The difficulty with this site is its mixed character. The target, a DUF892 family protein from Actinomycetota, offers a mostly helical face on which acidic and basic side chains crowd around small nonpolar patches. A binder needs greasy side chains that fit those patches, and polar ones that can satisfy the charges without burying an unmatched charge of their own. The binder here is a nanobody, which reaches the site with its three CDR loops.

Every structure and every change in binding described below comes out of a computer model; nobody has measured any of it.

Target sequence: MNKIGLALRELYRAEEELADEYVKVGERLAAEHDIWYECKRFAEECHLHADAIRPVAARYEEQLAPADDSEVGETTTAALRHKLSELLGRRPESGLLLLRSLRQLYLQAQEVSFHWLIAGQLAQATRDQELLTLVDELHRETLTQIKWLKTQAKVASPQALVVGSRS

Starting nanobody: EVQLAESGGGLVEPGGSLRLSCAASGRVSSFYAMGWGRQAPGKQRELVATIFRKGFTFYVDSVKGRFTISRDNAKNTVYLQMNSLKPEDTAVYYCNAKGFDDSFKRVDSWGQGTQVTVSS

Folding the sequences together gives this model.
Amino acid sequence: MNKIGLALRELYRAEEELADEYVKVGERLAAEHDIWYECKRFAEECHLHADAIRPVAARYEEQLAPADDSEVGETTTAALRHKLSELLGRRPESGLLLLRSLRQLYLQAQEVSFHWLIAGQLAQATRDQELLTLVDELHRETLTQIKWLKTQAKVASPQALVVGSRS
Amino acid sequence: EVQLAESGGGLVEPGGSLRLSCAASGRVSSFYAMGWGRQAPGKQRELVATIFRKGFTFYVDSVKGRFTISRDNAKNTVYLQMNSLKPEDTAVYYCNAKGFDDSFKRVDSWGQGTQVTVSS
Repeated sequence: MNKIGLALRELYRAEEELADEYVKVGERLAAEHDIWYECKRFAEECHLHADAIRPVAARYEEQLAPADDSEVGETTTAALRHKLSELLGRRPESGLLLLRSLRQLYLQAQEVSFHWLIAGQLAQATRDQELLTLVDELHRETLTQIKWLKTQAKVASPQALVVGSRS
Repeated sequence: EVQLAESGGGLVEPGGSLRLSCAASGRVSSFYAMGWGRQAPGKQRELVATIFRKGFTFYVDSVKGRFTISRDNAKNTVYLQMNSLKPEDTAVYYCNAKGFDDSFKRVDSWGQGTQVTVSS
């Protein structure tokens, strides 16, 4: 049994799920060009992170899924729900939908960051230089995503919760 | 829409060297990873080496210390320097490139392959 391999599997899963969420949010909020663009860029980062973890996990006897999105078993159902809610055309999203989307991304990005933290401790304890290099470079990118998400939430929340609450 | 042009394969004696190259083009914003896989007759394709846009490299254990992957970002070209070649390295070598297109769709493309044969 290799518990380090299992920890890397959890990091891999979290990165792939975050990538999927960035894609969904980017498509949902496509009228917000800046959000669409950053979501695309961050989804690419998450997939790069996941692909970089795979060979390291294999050294700990953990064979992770292929690079394509074959693990999105319920994406067809999620896609149908998303399509149904957006079927009547793309409209500017309400501020509440934006805030909920940002919250979800933020929580998932924090989960990824936590897994990187653990991976860094494992790399130091085992003197795994290859893993330590990944942690040093890729965790920083996740932290940048978190900072961006916090900034967007700070900008959006007064607009959605104060200005838009007069109904 | 992604095109991969491989070259550098051939016949070589055991202990010899070859350098494979692969140029990638197409409608993607960038390739975040490029690499090489190989398939020997009657066997499944296996990943040999990968290089990421960030410069990280990974190798399958059977080639560590003998093969070196590198890339030229300006030319979107990946190279595989193969030293100390063994008969078990005989296979068709395929270039791989990973990226995203303009619609957030993951692109994972393989080339046509180049034959490497190691025999006396």

Residues are numbered sequentially along each chain, not by an antibody scheme. In the starting model, CDR3 residues Phe100, Phe104 and Arg106 lie against the target, as do Tyr32 in CDR1 and Phe52, Lys54, Phe56 and Phe58 in CDR2. Each mutation was tried on the parent, meaning the best design so far.

### Step 1: F104Y

F104Y, in CDR3, is predicted to be neutral, so the parent kept Phe104. That phenylalanine packed against target residues Val23, Gly26, Trp36, Cys39 and Lys40. Tyrosine kept all of these except Cys39, and its side chain added hydrogen bonds to the backbone of target Trp36 and Lys40. Probably the aromatic ring does most of the work here, with the new polar contacts roughly paying for burying a hydroxyl.

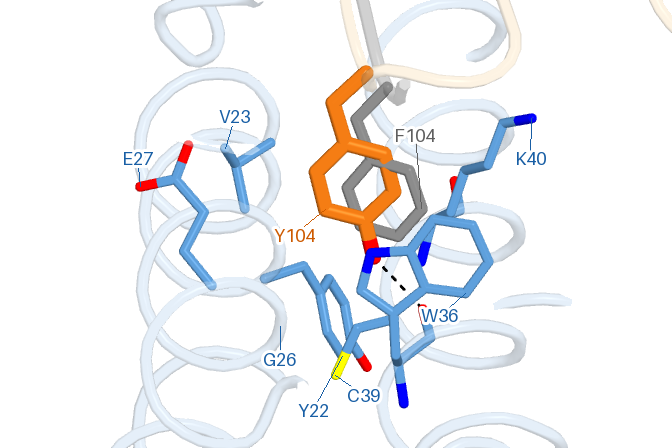
F104Y in close-up, with the old side chain gray, the new one orange, and target residues including Val23, Trp36 and Lys40 in blue. Each close-up shows one of several predicted models, with close polar atoms joined by dashes; some don't hold up in repeat predictions, and the text doesn't count them.

### Step 2: F56W

F56W, in CDR2, scores below the parent and was dropped. Phe56 packed on target Glu137 and Leu138. Tryptophan held both, reached target Leu48 as well, and gained a hydrogen bond to Glu137. Elsewhere, the binder's Phe104 lost its packing on target Trp36. The local contacts look richer, so they don't explain the result; the larger side chain may simply fit less well.

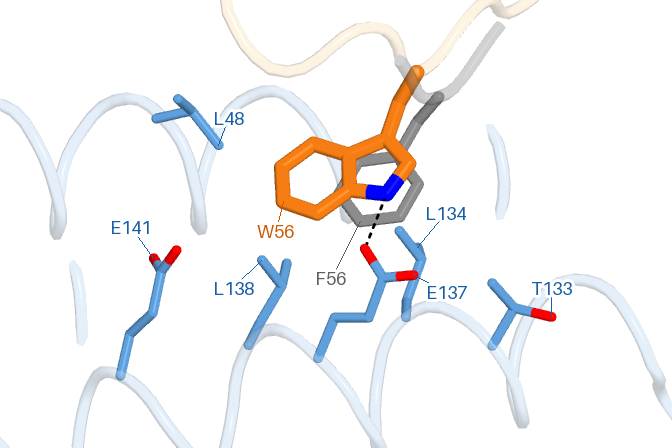
F56W beside target residues Leu48, Glu137 and Leu138.

### Step 3: Y32G

Y32G, in CDR1, is expected to reduce affinity, and Tyr32 stayed in the parent. The tyrosine had packed on target His47 and Leu48 and hydrogen-bonded to target Asp51. Glycine has no side chain to do any of that; all that remained was a hydrogen bond from its backbone to target Glu44. Losing the aromatic ring is the likely reason for the drop.

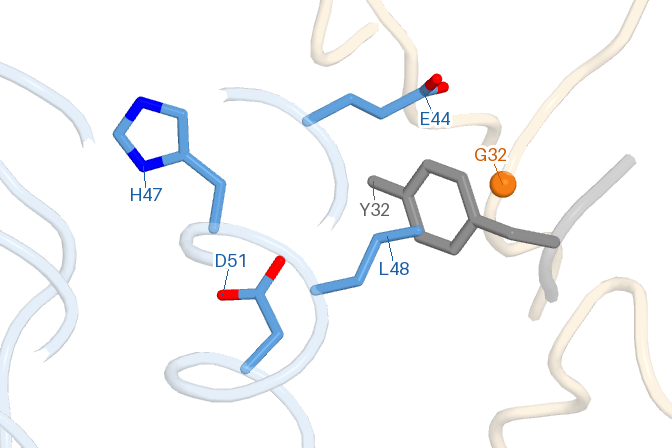
Y32G near target residues Glu44, His47, Leu48 and Asp51.

### Step 4: F58D

F58D, in CDR2, is predicted to be strongly deleterious, so the parent was unchanged. Phe58 packed on target Ala52, Pro55, Glu130 and Leu134. The model could not place the aspartate side chain with any confidence, so no replacement contacts can be credited to it. A plausible reason is charge: a negative side chain has little to gain beside nonpolar residues and the acidic Glu130.

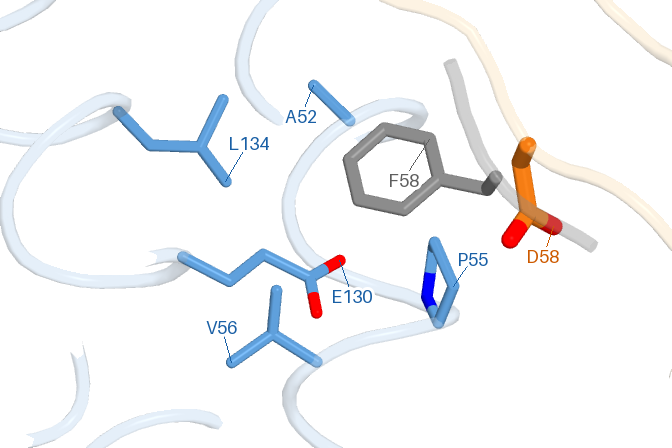
F58D and the surrounding target residues Ala52, Pro55, Glu130 and Leu134.

### Step 5: F100L

F100L, in CDR3, is predicted to be beneficial, and it became part of the parent. Phe100 had packed on target Glu44 and His47. Leucine kept both, added packing on target Ala43, and its backbone formed a hydrogen bond to target Lys40. Two neighbors in the binder also gained contacts: Lys98 a salt bridge with target Asp51, and Asp102 packing on target Trp36. The smaller aliphatic side chain may let the loop settle closer, though that is an inference.

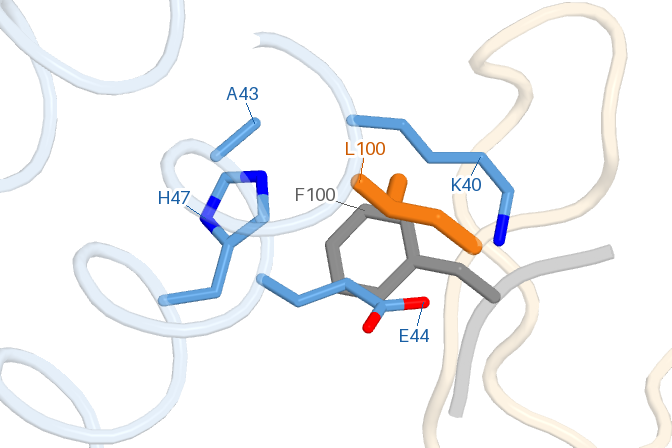
F100L with target residues Lys40, Ala43, Glu44 and His47.

### Step 6: R106K

R106K, in CDR3, scores level with the parent, which kept its arginine. In the parent, Arg106 made salt bridges with target Glu16 and Asp51, and it both hydrogen-bonded to and packed on target His47. Lysine retained the Glu16 salt bridge and the His47 packing but lost the rest. The packing on His47 may count for more than the polar links that disappeared.

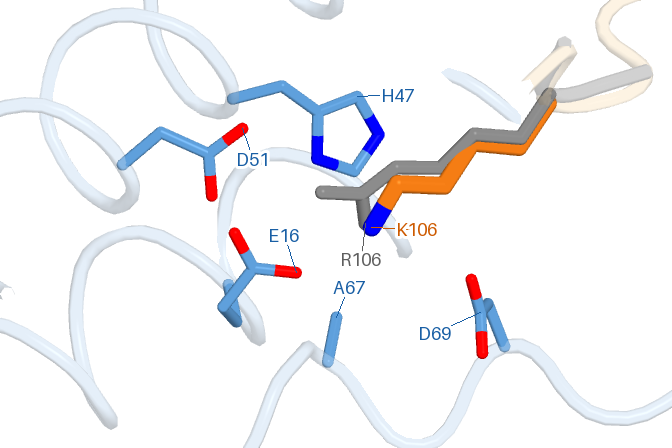
R106K next to target residues Glu16, His47 and Asp51.

### Step 7: L100I

L100I revisited the CDR3 position changed in step 5, and it is predicted to be neutral; Leu100 was retained. The contacts are the same for both residues: a backbone hydrogen bond to target Lys40, and packing on target Ala43, Glu44 and His47. Leucine and isoleucine are equal in size and similarly nonpolar, which probably accounts for the tie.

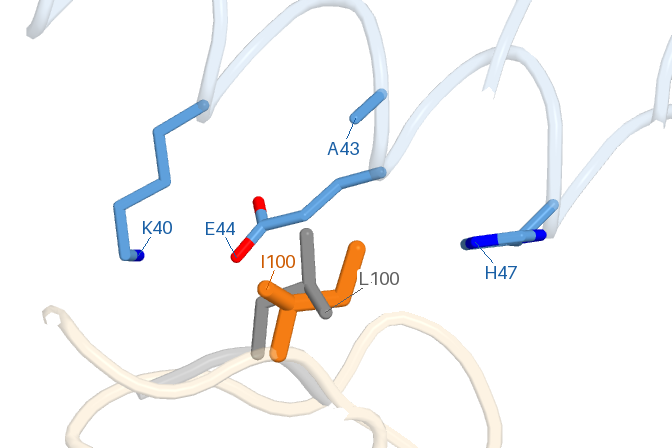
L100I facing target residues Lys40, Ala43, Glu44 and His47.

### Step 8: F56N

F56N, in CDR2, scores far below the parent and was not kept. By this stage Phe56 packed on target Thr133, Leu134, Glu137 and Leu138. Asparagine kept only a link to Glu137, now a hydrogen bond. A small polar side chain can't cover the leucines, and one hydrogen bond seems a poor substitute for that nonpolar contact.

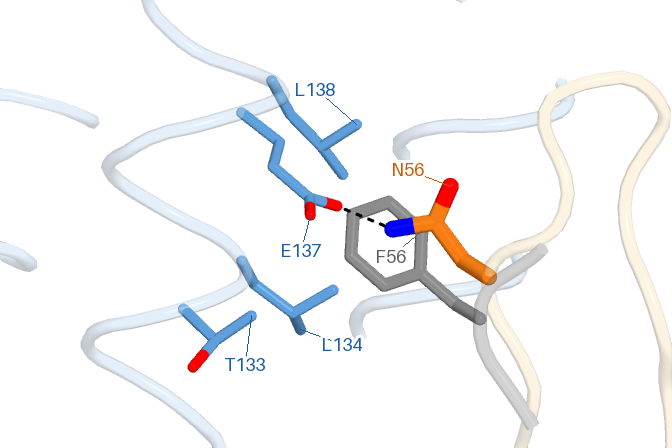
F56N by target residues Thr133, Leu134, Glu137 and Leu138.

### Step 9: F58Q

F58Q, in CDR2, is expected to enhance affinity, and it joined F100L in the parent. Phe58 packed on target Ala52, Pro55, Glu130 and Leu134; the glutamine side chain instead hydrogen-bonded to the backbone of target Ala52. Nearby, the binder's Phe56 shifted its packing toward target Leu48 and Ala52 and away from Thr133 and Glu137. Unlike the aspartate of step 4, glutamine is polar without carrying a charge, which may be why this position accepts it.

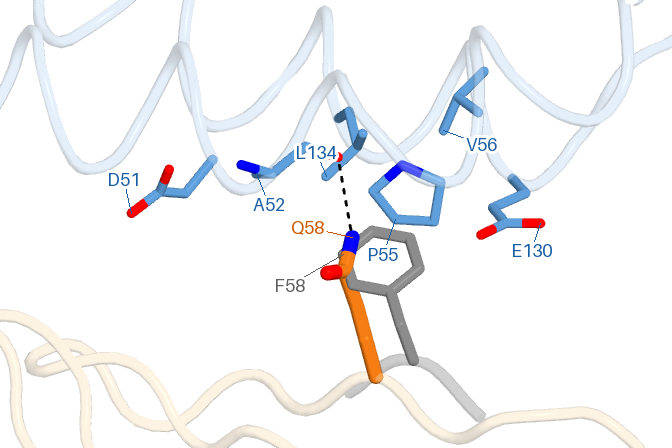
F58Q with target residues Ala52, Pro55, Glu130 and Leu134.

### Step 10: K54N

K54N, in CDR2, scores above the parent and was carried forward alongside F100L and F58Q. Lys54 had made a salt bridge with target Glu141. Asparagine replaced it with a hydrogen bond to the same glutamate, plus packing on Glu141 and target Leu48. Around it, the binder's Phe56 regained target Glu137 but lost Leu48 and Ala52, Arg106 gained packing on target Ala67, and Tyr32 lost its hydrogen bond to target Asp51. A shorter, neutral side chain may suit this mixed spot better than a long charged one.

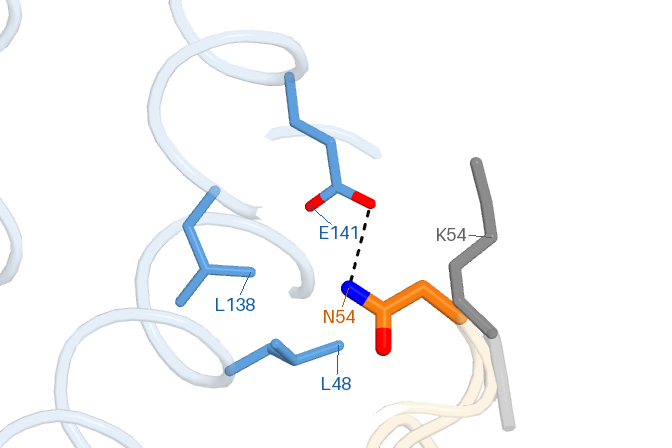
K54N close to target residues Leu48, Leu138 and Glu141.

### Step 11: R106I

R106I, in CDR3, is predicted to be neutral, so Arg106 remained. The arginine made a salt bridge with target Glu16, a hydrogen bond to target His47, and packing on His47 and target Ala67. Isoleucine gave up both polar links, kept the packing, and added target Asp68. As with lysine in step 6, contact with His47 survived, and the positive charge appears to add little on balance.

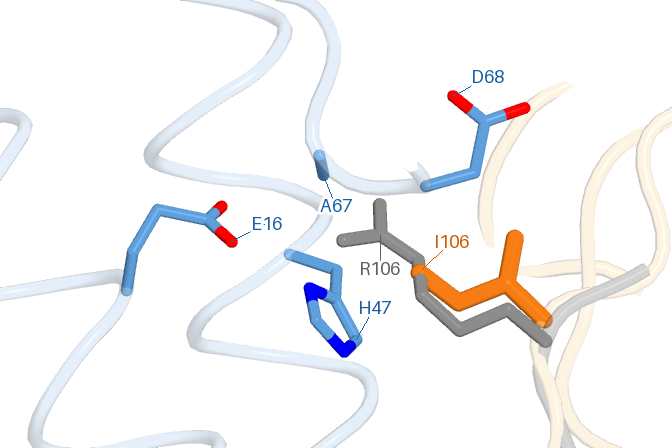
R106I and target residues Glu16, His47, Ala67 and Asp68.

### Step 12: Y32K

Y32K, in CDR1, is predicted to be strongly deleterious and was rejected. Tyr32 packed on target Glu44, His47 and Leu48. Lysine still touched all three and formed a salt bridge with target Asp51, but the binder's Lys98 lost its own salt bridge with that aspartate, and Arg53 lost its packing on Glu44. So one ionic contact seems to have been swapped for another, while the aromatic ring was lost.

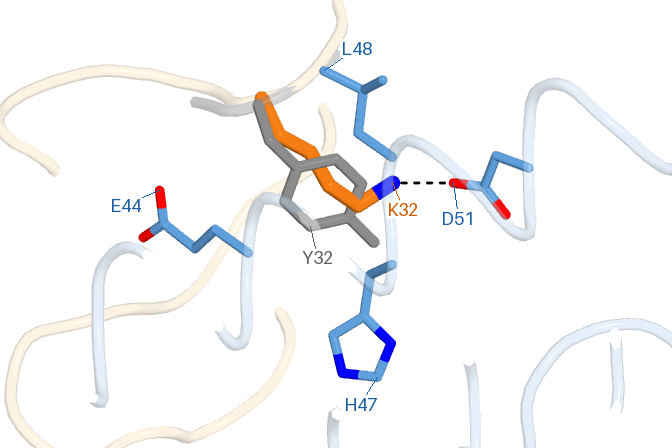
Y32K near target residues Glu44, His47, Leu48 and Asp51.

### Step 13: Y32N

Y32N, at the same CDR1 position, scores far below the parent, which kept Tyr32. The asparagine side chain hydrogen-bonded to the backbone of target Glu44 and packed on that residue, but contact with target His47 and Leu48 was gone. The binder's Lys64 gained a salt bridge with target Glu130, while Arg53 lost its packing on Glu44. Again, the missing aromatic ring is the likeliest cause.

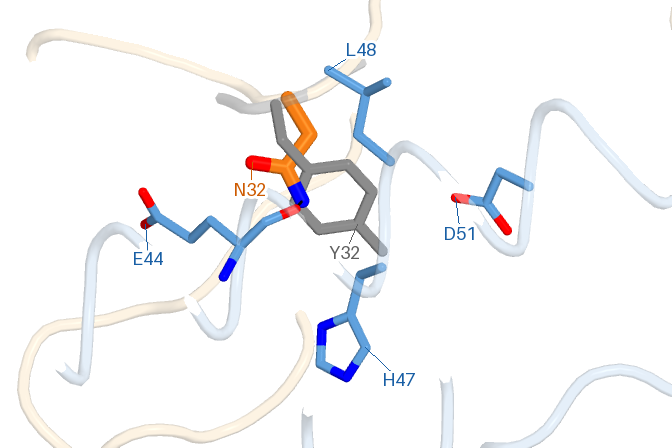
Y32N with target residues Glu44, His47, Leu48 and Asp51.

### Step 14: R53T

R53T, in CDR2, is expected to leave affinity about unchanged, and the parent kept arginine. Arg53 packed on target Glu44 and formed a salt bridge with it. Threonine lost both, keeping only a slight touch on target Leu48. That salt bridge may be worth little overall, since pairing two charges also means stripping water from them.

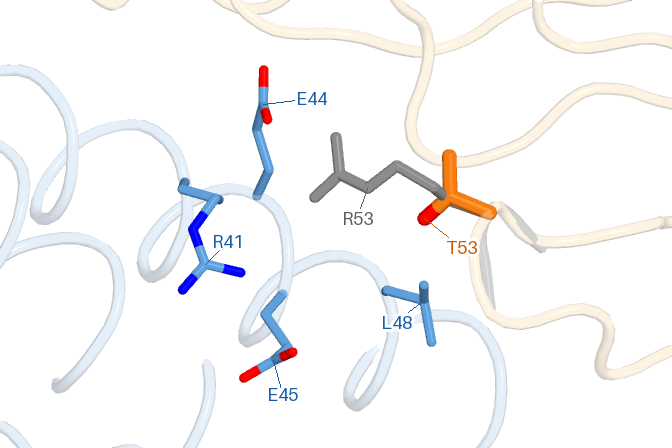
R53T beside target residues Arg41, Glu44, Glu45 and Leu48.

### Step 15: D102F

D102F, in CDR3, is predicted to be neutral and was not adopted. Asp102 packed on target Trp36; phenylalanine did the same and also reached target Lys40. The extra aromatic surface brings no clear predicted gain, and the contacts don't say why.

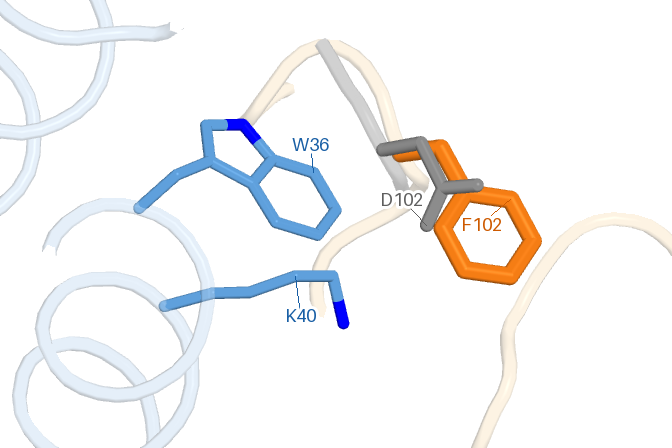
D102F with target residues Trp36 and Lys40.

### Step 16: R53Y

R53Y, back in CDR2, scores about the same as the parent, so Arg53 stayed. The arginine's packing and salt bridge with target Glu44 vanished, and tyrosine made only marginal contact with target Leu48. This matches the threonine result: neither a small side chain nor an aromatic one changes much here, which again suggests that the salt bridge contributes little.

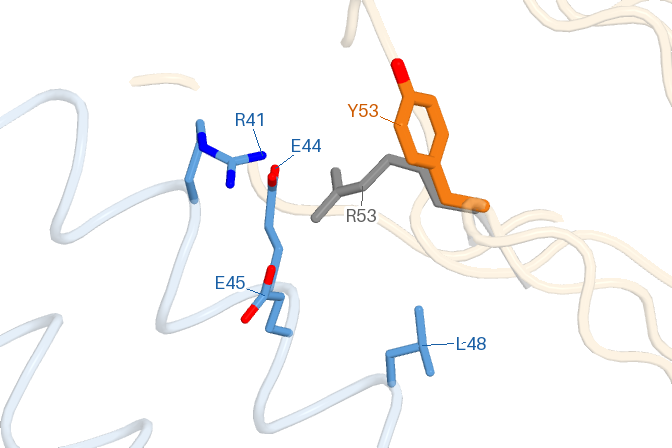
R53Y near target residues Arg41, Glu44, Glu45 and Leu48.

### The design that came out ahead

The best design overall carries F100L, F58Q and K54N, and it is predicted to bind far better than the starting nanobody.

Final nanobody: EVQLAESGGGLVEPGGSLRLSCAASGRVSSFYAMGWGRQAPGKQRELVATIFRNGFTQYVDSVKGRFTISRDNAKNTVYLQMNSLKPEDTAVYYCNAKGLDDSFKRVDSWGQGTQVTVSS

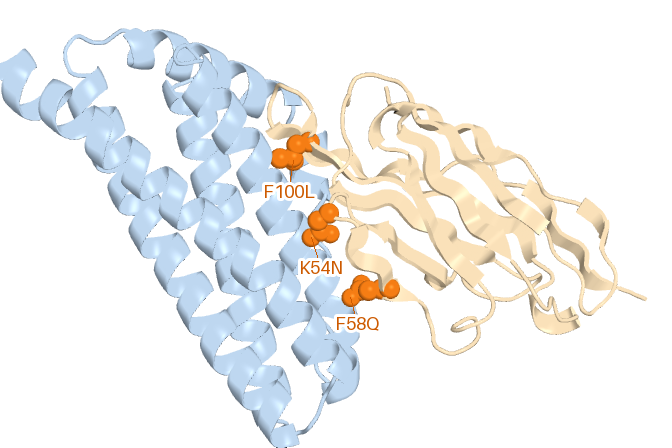
The whole final complex, with the target pale blue, the binder pale orange, and the side chains that differ from the start shown as orange spheres.

### What this target wants from a binder

The predictions favor an aromatic residue at binder position 32, against target His47 and Leu48: glycine, asparagine and lysine all scored lower, even though lysine kept the packing. They favor phenylalanine at 56, over the target's Leu134 and Leu138 region, where tryptophan did worse and asparagine much worse. At 104, either phenylalanine or tyrosine serves beside target Trp36.

Position 100 favors a medium-sized aliphatic side chain, leucine or isoleucine, near target Ala43 and His47. At 58, neutral, polar glutamine beat phenylalanine, while aspartate was strongly disfavored. At 54, asparagine outscored lysine opposite target Glu141, so a full charge isn't required to meet an acidic residue.

Positions 53, 102 and 106 look tolerant. Their substitutions came out neutral, including those that removed salt bridges, so they're better places to adjust other properties than to seek affinity. What the predictions advise against is giving up the aromatic ring at 32, shrinking 56 to a small polar residue, or putting a negative charge at 58. Phe52 and Lys98 also touch the target in the final model, but neither was varied, so their importance remains open.